The target is a CENP-V/GFA domain-containing protein from Pseudomonadota.

Target sequence: MGGAALMPMTAILHGSCHCGRLRIAFDTGVALADFAPRACDCAFCRKHGAAYISDPAGRLTVIADEGALKRYRQGSHTADFLICGECGVLVAVTFEDDGRRFGAVNAGCLDEASVFAAAVNASPQSLTAEQKVLRWRQLWIPDVVFEFSPR

Starting minibinder sequence: HRNASGMSESNRRLARYLLERIERILQRREAAGANGADASDRRRIARALERLREFVADDPELLAMVRRFLKKVDTGSVSELLRMVREILRHV

Predicted starting complex, target first:
Amino acid sequence: MGGAALMPMTAILHGSCHCGRLRIAFDTGVALADFAPRACDCAFCRKHGAAYISDPAGRLTVIADEGALKRYRQGSHTADFLICGECGVLVAVTFEDDGRRFGAVNAGCLDEASVFAAAVNASPQSLTAEQKVLRWRQLWIPDVVFEFSPR
Amino acid sequence: HRNASGMSESNRRLARYLLERIERILQRREAAGANGADASDRRRIARALERLREFVADDPELLAMVRRFLKKVDTGSVSELLRMVREILRHV
Repeated sequence: MGGAALMPMTAILHGSCHCGRLRIAFDTGVALADFAPRACDCAFCRKHGAAYISDPAGRLTVIADEGALKRYRQGSHTADFLICGECGVLVAVTFEDDGRRFGAVNAGCLDEASVFAAAVNASPQSLTAEQKVLRWRQLWIPDVVFEFSPR
Repeated sequence: HRNASGMSESNRRLARYLLERIERILQRREAAGANGADASDRRRIARALERLREFVADDPELLAMVRRFLKKVDTGSVSELLRMVREILRHV
């Protein structure tokens, strides 16, 4: 495959919640067709229909209007689920460790979602808290930045 | 489990994964006839190399090779960078 398959696959991926007040930009070097979202089988993620993608060498920017970002913790209370406070859509999950923020994107929130590979089931709830942290540090986006818009 | 260099098996797999990604970026640029990687490709390669530096930290020879690559990423030709990534891959 020549140059056509190479160019769009390395662009910044954009997405948002439903109302647009919570937005994401995911800079990744992964070819889009190589993403197989990981459908988490825990009760919270199932209720949201969440399936995550990440890139261990990527960067995620989360852009939020004032008041739009709500954080929810569950389970081991070590990761934040990022939810729009207006429309309720879950866009990403993050974890902070030693001054560094890691994250994964809810793939359905990305404009390019239709070109990803089929989702695969994931059962991270069977891991200990320590095992989850090791998994996140290895798999998740290692650079997550928040940008907040004033009113 | 660590190998003889002290690098864990999971870190070895991730290092190989990132190196192979860098190689694919550079191969596509070479096939397209580009003289050098553009700024977007260079940025993505640099991020992968910084992450790779973490995964190979316990192997001084690999770490030195990765650091040399980082110094060249902004100025090296596609051919030069491709030779560098392939050399590192032979040692992983």

All structures and effects described here are predictions from a model, and none has been checked by experiment.

The first mutant, R21N/R43Q/R44H, is predicted to be beneficial. In the binder's first helix, Arg21 gives up a salt bridge to the target's Asp55, and Asn21 only grazes Val30. In the second helix, Arg43 and Arg44 both pair with the target's Asp27 before the change. Gln43 has no stable partner, whereas His44 hydrogen-bonds to Asp27 and lies against Thr10, Thr28 and Gly29, though the bond to the Thr28 backbone is lost. The binder shifts, bringing its Leu18, Arg24 and Ile25 to the target's Pro56, Asp34 and Gly29, respectively. The new fit may outweigh the lost salt bridges, but no single edit can take the credit. This mutant becomes the best design so far.

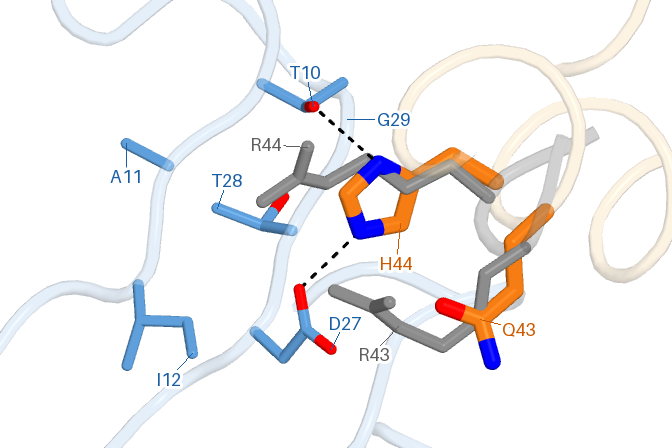
R44H and R43Q near the target's Thr10, Asp27, Thr28 and Gly29, with old side chains in gray, new ones in orange and target residues in blue. In every panel, a dashed line is a polar contact in that particular model; only those that persist from model to model count as bonds in the text.

With I25G, the modelled interaction gets weaker. The binder's Ile25 rests on the target's Gly29, while glycine has no side chain to offer and merely brushes Met9. The binder moves and finds new contacts around the target's Met7 and Met9, but its His44 lets go of Asp27 and Thr28, and its Arg28 leaves Met9. Lost packing and a more flexible helix are both plausible causes, and the edit is dropped.

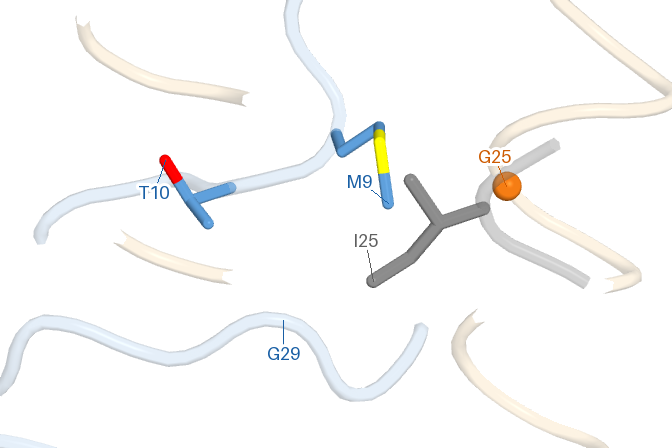
I25G beside the target's Met9, Thr10 and Gly29.

L14N, also in the first helix, is expected to hurt badly. The binder's Leu14 sits against the target's Gln138. Asn14 keeps that contact and even adds a hydrogen bond, although the binder's position changes. The contacts alone do not explain so large a loss. Possibly the hydrogen bond fails to repay the cost of removing water from an amide where a nonpolar side chain used to fit.

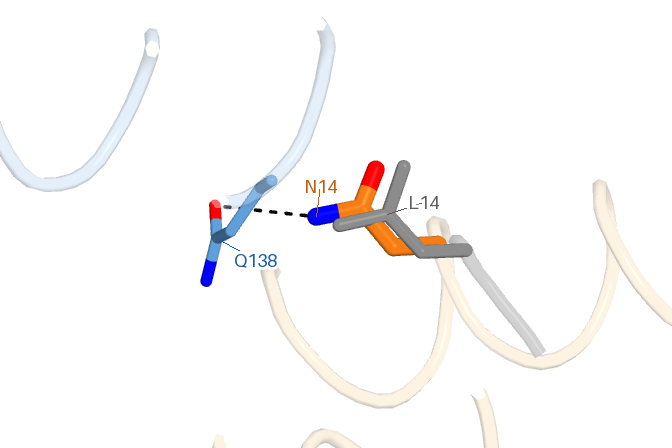
L14N and the target's Gln138.

The mutant E54Y is predicted to be strongly deleterious. Glu54, in the binder's second helix, forms a salt bridge with the target's Arg100. With tyrosine there, the model cannot place the binder reliably, so new contacts cannot be read. Charge is a likely factor: Arg100 also lies near the binder's Arg51, and the glutamate may offset the repulsion between them as a bulky, neutral ring cannot.

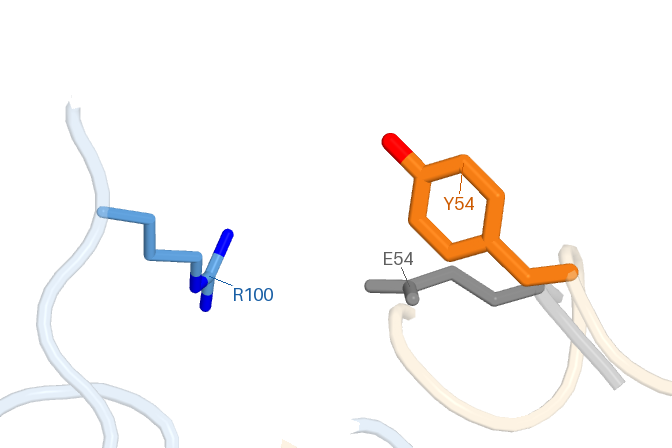
E54Y and the target's Arg100.

A37P is predicted to be neutral. Position 37 lies in a binder loop, and neither alanine nor proline makes a lasting contact with the target. The loop seems to accept proline's restricted backbone without profiting from it, and the best design so far keeps Ala37.

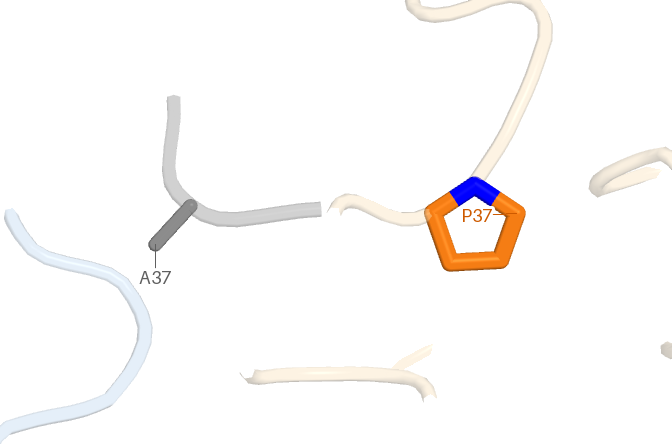
A37P, with the old binder laid onto the new pose and no target residue close enough to be drawn.

For L18I/R24L/R47H, the modelled interaction gets much weaker. Before the edits, the binder's Leu18 touches the target's Pro56, and its Arg24 pairs with Asp34. Its Arg47, in the second helix, reaches past Ala57 and Arg59 to form a salt bridge with Asp27. The mutant has no dependable binding arrangement. Leucine cannot form a salt bridge and histidine is short and usually neutral, so lost charge pairing may contribute, but the effects of the three edits cannot be separated here.

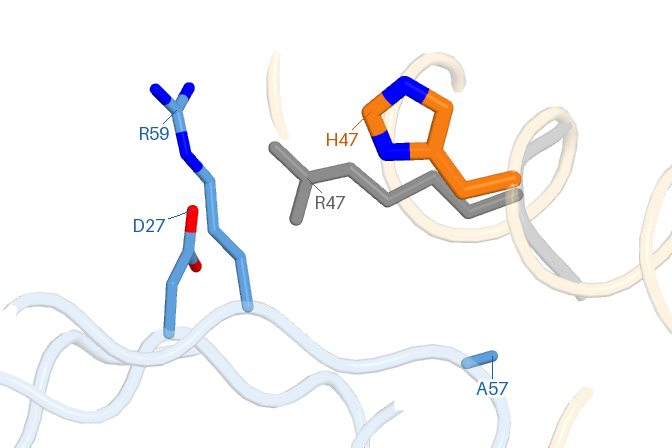
R47H near the target's Asp27, Ala57 and Arg59, with the mutant laid onto the earlier design's pose.

Y17I is expected to hurt. Tyr17, in the binder's first helix, lies against the target's Pro56, whereas isoleucine makes only glancing contact with Pro56 and Leu139. As the binder shifts, its Arg51 also loses its packing against Pro56, and a new contact between its Arg28 and the target's Ala31 does not compensate. Aromatic rings make good partners for proline, which suggests that shape and reach matter here as well as hydrophobicity.

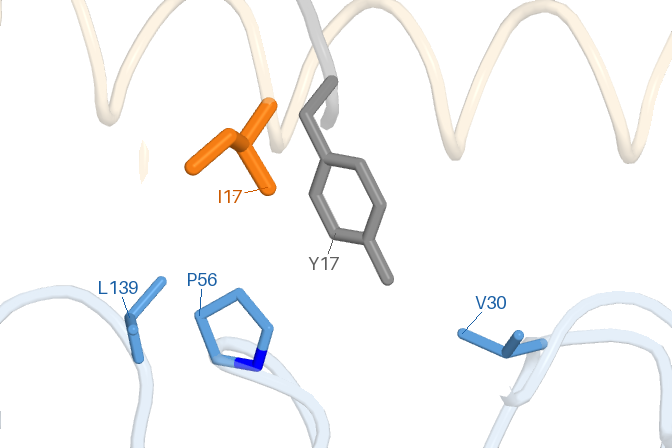
Y17I among the target's Val30, Pro56 and Leu139.

The combination R28I/S40P/R47I is predicted to be highly deleterious. In the best design so far, the binder's Arg28 leans on the target's Met9 and hydrogen-bonds to the Gly29 backbone, Ser40 bonds to Thr10, and Arg47 pairs with Asp27. None of the replacement side chains can make such polar interactions, and proline may also disturb the second helix. No trustworthy complex emerges, leaving each edit's share unknown.

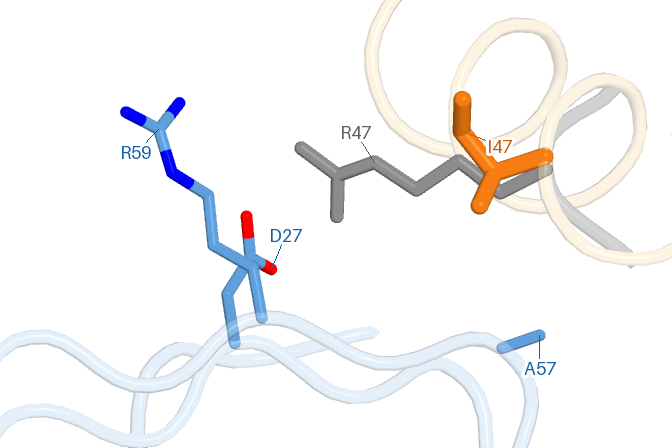
R47I near the target's Asp27, Ala57 and Arg59, with the mutant superimposed on the earlier design's pose.

L18I/S40G/R47Q makes the modelled interaction far weaker, again leaving the binder's placement uncertain. Isoleucine changes the branching of the side chain facing the target's Pro56, glycine removes the hydroxyl that bonds to Thr10, and glutamine removes the charge opposite Asp27. Every mutant so far that replaces the binder's Arg47 fares poorly, which points to that residue, although the accompanying edits prevent a firm conclusion.

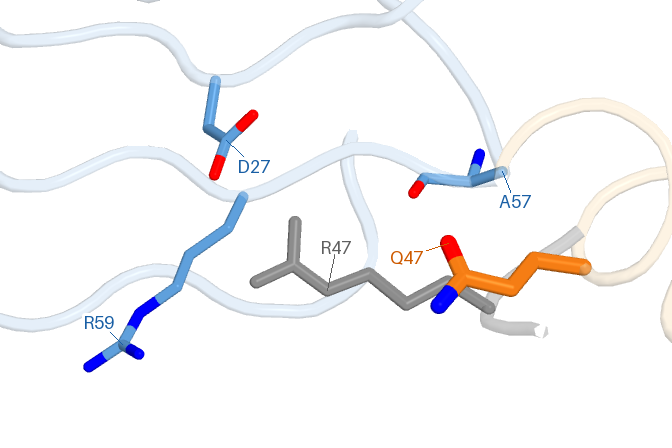
R47Q with the target's Asp27, Ala57 and Arg59.

R47K on its own is predicted to be deleterious. Lysine preserves the positive charge, yet it hardly reaches the target's Asp27, Ala57 and Arg59, all of which arginine contacts. Charge alone is evidently insufficient. Arginine's longer reach and flat guanidinium group probably let it engage Asp27 while lying alongside Arg59, despite their like charges. That reading also fits the mutants with histidine, isoleucine and glutamine at this position.

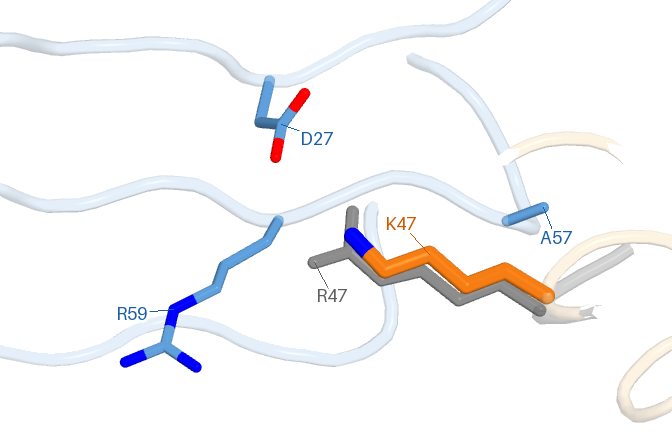
R47K with the target's Asp27, Ala57 and Arg59.

I25T/F55L leaves the modelled interaction about the same. Thr25 retains a faint contact with the target's Gly29, and Leu55, in the binder's second helix, loses the contact that Phe55 makes with Gln138. Elsewhere, the binder's Leu14 gains Pro56 and its Arg47 gains Gly58, while Ser10 loses a hydrogen bond to Gln138 and Arg51 its packing against Pro56. These gains and losses may cancel out. Neither edit is carried forward.

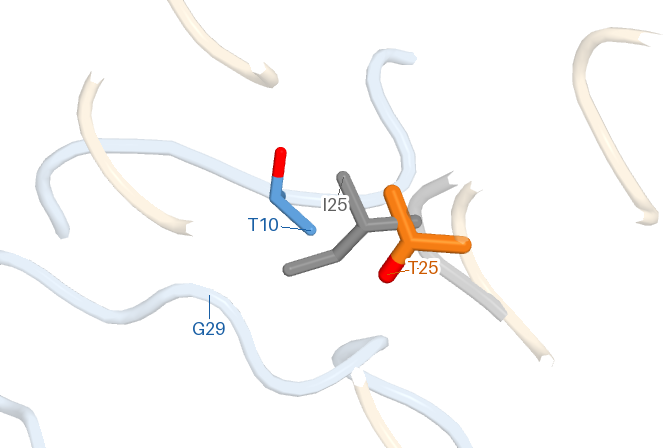
I25T beside the target's Thr10 and Gly29.

L18D is expected to hurt severely. The binder's Leu18 provides a nonpolar surface for the target's Pro56, and with aspartate the model finds no convincing way to dock the two proteins. A carboxylate is costly to bury against a proline ring, and the target's neighboring Asp55 may repel it as well.

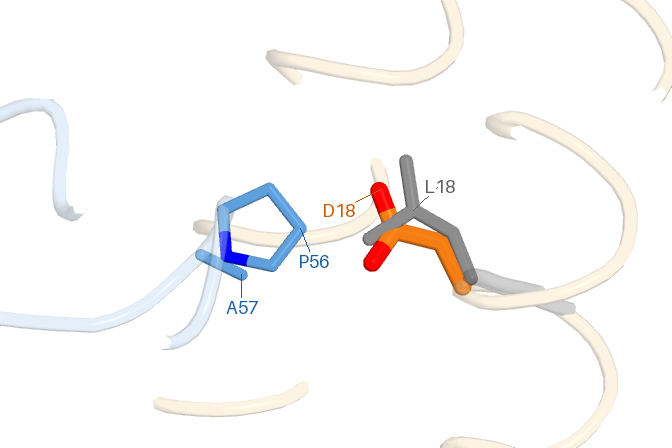
L18D near the target's Pro56 and Ala57, with the mutant laid onto the earlier design's pose.

Taken alone, R24L weakens the modelled interaction. The salt bridge from the binder's first helix to the target's Asp34 disappears, and leucine finds no regular partner. The binder's His44 trades its hydrogen bond to Asp27 for contacts with the Gly29 backbone and Ala57, and its Arg28 gains a bond to the Pro8 backbone. Its Ser10 and Ile25 lose their hold on Gln138 and Gly29. A long polar side chain seems to suit position 24. The setback is smaller than with L18I/R24L/R47H, implying that the other edits add to the damage in that mutant.

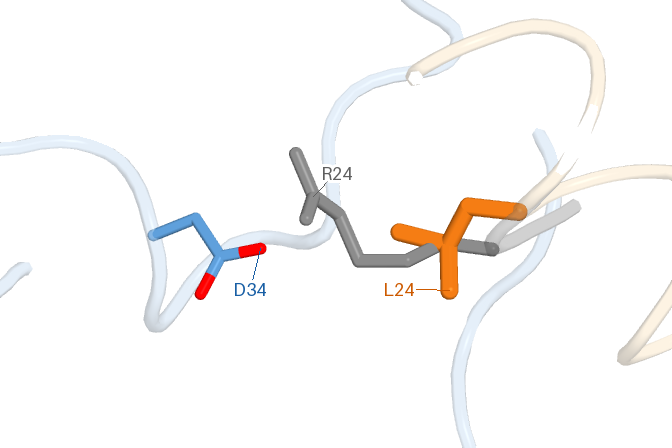
R24L and the target's Asp34.

D41E/H44K/R51S, all in the second helix, is predicted to be very deleterious. The binder's Asp41 normally hydrogen-bonds to the target's Thr10, and His44 fits against Thr10, Thr28 and Gly29 while bonding to Asp27. Arg51 bonds to the backbone of Pro56 and Arg137 and rests against Pro56 and Pro142. Serine is probably too short to span those sites, glutamate lengthens the acidic side chain, and lysine removes a ring. Any of these changes could matter, and the mutant's placement is too uncertain to tell which.

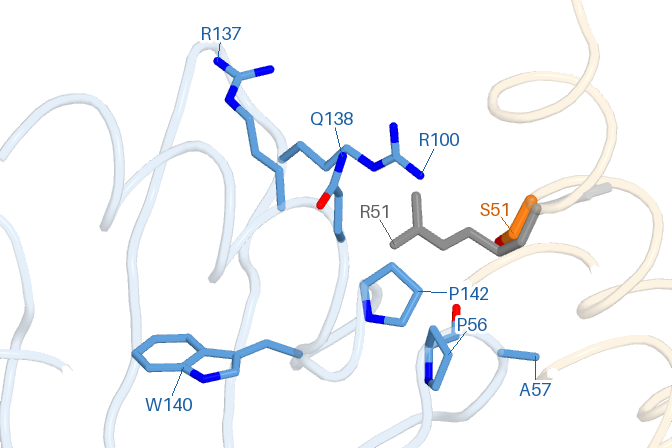
R51S near the target's Pro56, Arg100, Arg137 and Pro142, with the mutant superimposed on the earlier design's pose.

The mutant I25A is expected to hurt. Alanine contacts the target's Met9 in place of the Gly29 that isoleucine covers. Because alanine favors helices, flexibility cannot be the common explanation for this result and that of I25G. Side-chain size fits both better, and it also fits the tolerance of branched threonine, although that edit comes only together with F55L.

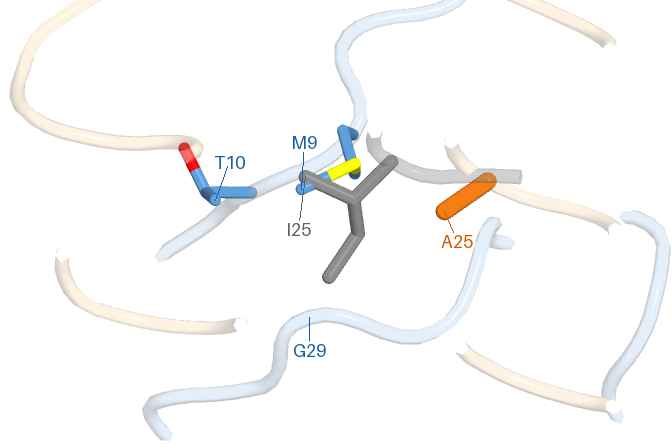
I25A beside the target's Met9, Thr10 and Gly29.

With L18W, the modelled interaction gets much weaker. Tryptophan is hydrophobic, like the leucine that meets the target's Pro56, but no reliable complex is obtained. Its double ring may be too large for the space. Together with L18D, this suggests that binder position 18 needs both nonpolar character and moderate size. Even isoleucine appears only in mutants that fare badly, though never alone.

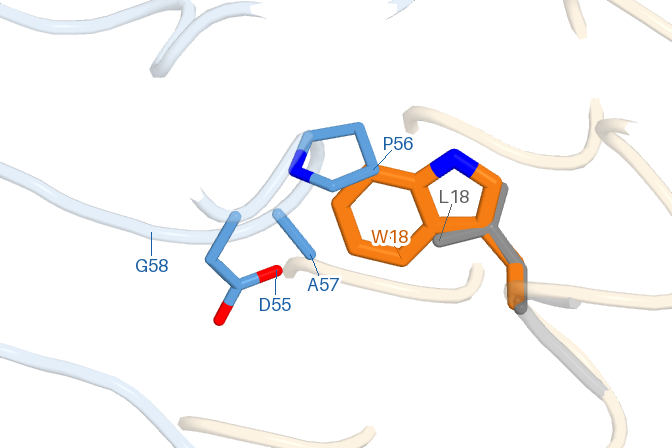
L18W near the target's Asp55, Pro56, Ala57 and Gly58, with the mutant laid onto the earlier design's pose.

H44Y is predicted to be beneficial. Tyrosine keeps histidine's contacts with the target's Thr10, Thr28 and Gly29, extends to Asp55 and Ala57, and hydrogen-bonds to Asp55 instead of Asp27. The longer aromatic side chain thus bridges separate stretches of the target chain, which probably explains the gain. The binder's Asn21 also acquires a bond to the Gly29 backbone. The improvement comes even though its Leu18, Arg24 and Ile25 lose their contacts with Pro56, Asp34 and Gly29, so those particular pairings are not indispensable. Tyr44 joins the best design so far.

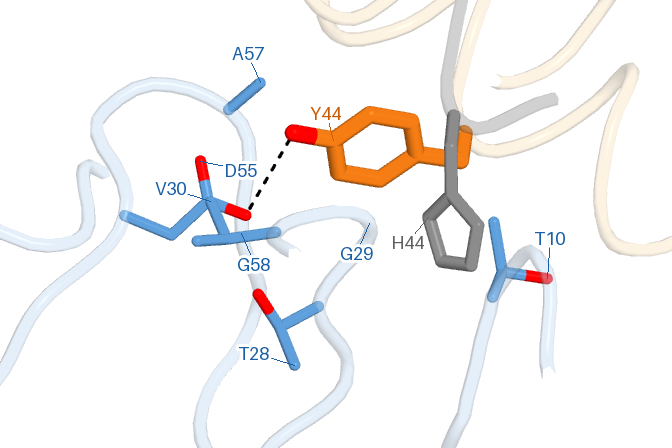
H44Y among the target's Thr10, Thr28, Gly29, Asp55 and Ala57.

S10D/S40R is expected to help. In the binder's first helix, Asp10 only skims the target's Gln138, to which Ser10 is hydrogen-bonded, and Asn11 loses its bond to Gln138 too. In the second helix, Arg40 exchanges serine's hydrogen bond to Thr10 for packing against the target's Pro8 and Ile12. The binder's Leu18 returns to Pro56, and its Arg29 bonds to the backbone of Ala5 and Met7. A broader hold on the target's N-terminal segment is a plausible source of the gain, but neither edit is tested alone. Both are kept.

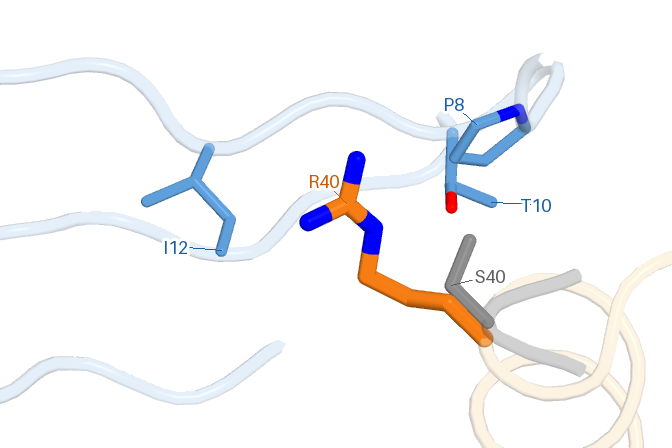
S40R with the target's Pro8, Thr10 and Ile12.

This last mutant is the best design overall. It differs from the starting sequence by S10D/R21N/S40R/R43Q/R44Y, and its predicted interaction is far stronger, with a confidently modelled interface.

Final sequence: HRNASGMSEDNRRLARYLLENIERILQRREAAGANGADARDRQYIARALERLREFVADDPELLAMVRRFLKKVDTGSVSELLRMVREILRHV

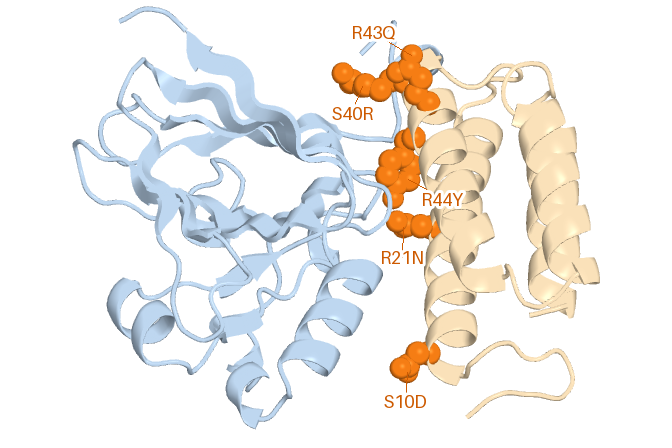
The whole final complex, with the target in pale blue, the binder in pale orange and the side chains that differ from the start as orange spheres.

For this target, the predictions favor a first helix with an aromatic residue at position 17 and a medium-sized nonpolar one at 18, both against the target's Pro56, and with Leu14 against its Gln138. Binder position 24 prefers arginine to leucine, and in the final design it meets the Gly29 backbone and Ala31. Position 25 does better with a branched side chain than with glycine or alanine. The binder's Ile25, Arg28, Arg29 and Asp41 gather around the target's Met9, with Arg40 against Pro8 and Ile12, although support for several of these comes only from modelled contacts or combined edits.

Along the second helix, the predictions favor tyrosine at 44, reaching from the target's Thr10 to Asp55, arginine at 47 opposite Asp27, and glutamate at 54 opposite Arg100. The binder's Arg51 bonds to the backbone of Pro56, Arg137 and Gln138 and appears worth keeping, though it is never edited alone. The changes to avoid are asparagine at 14, loss of the ring at 17, an acidic or oversized residue at 18, lysine for arginine at 47, and tyrosine for the acid at 54. Throughout, the fit of a side chain seems a better guide to predicted binding than the mere addition of a salt bridge or hydrogen bond.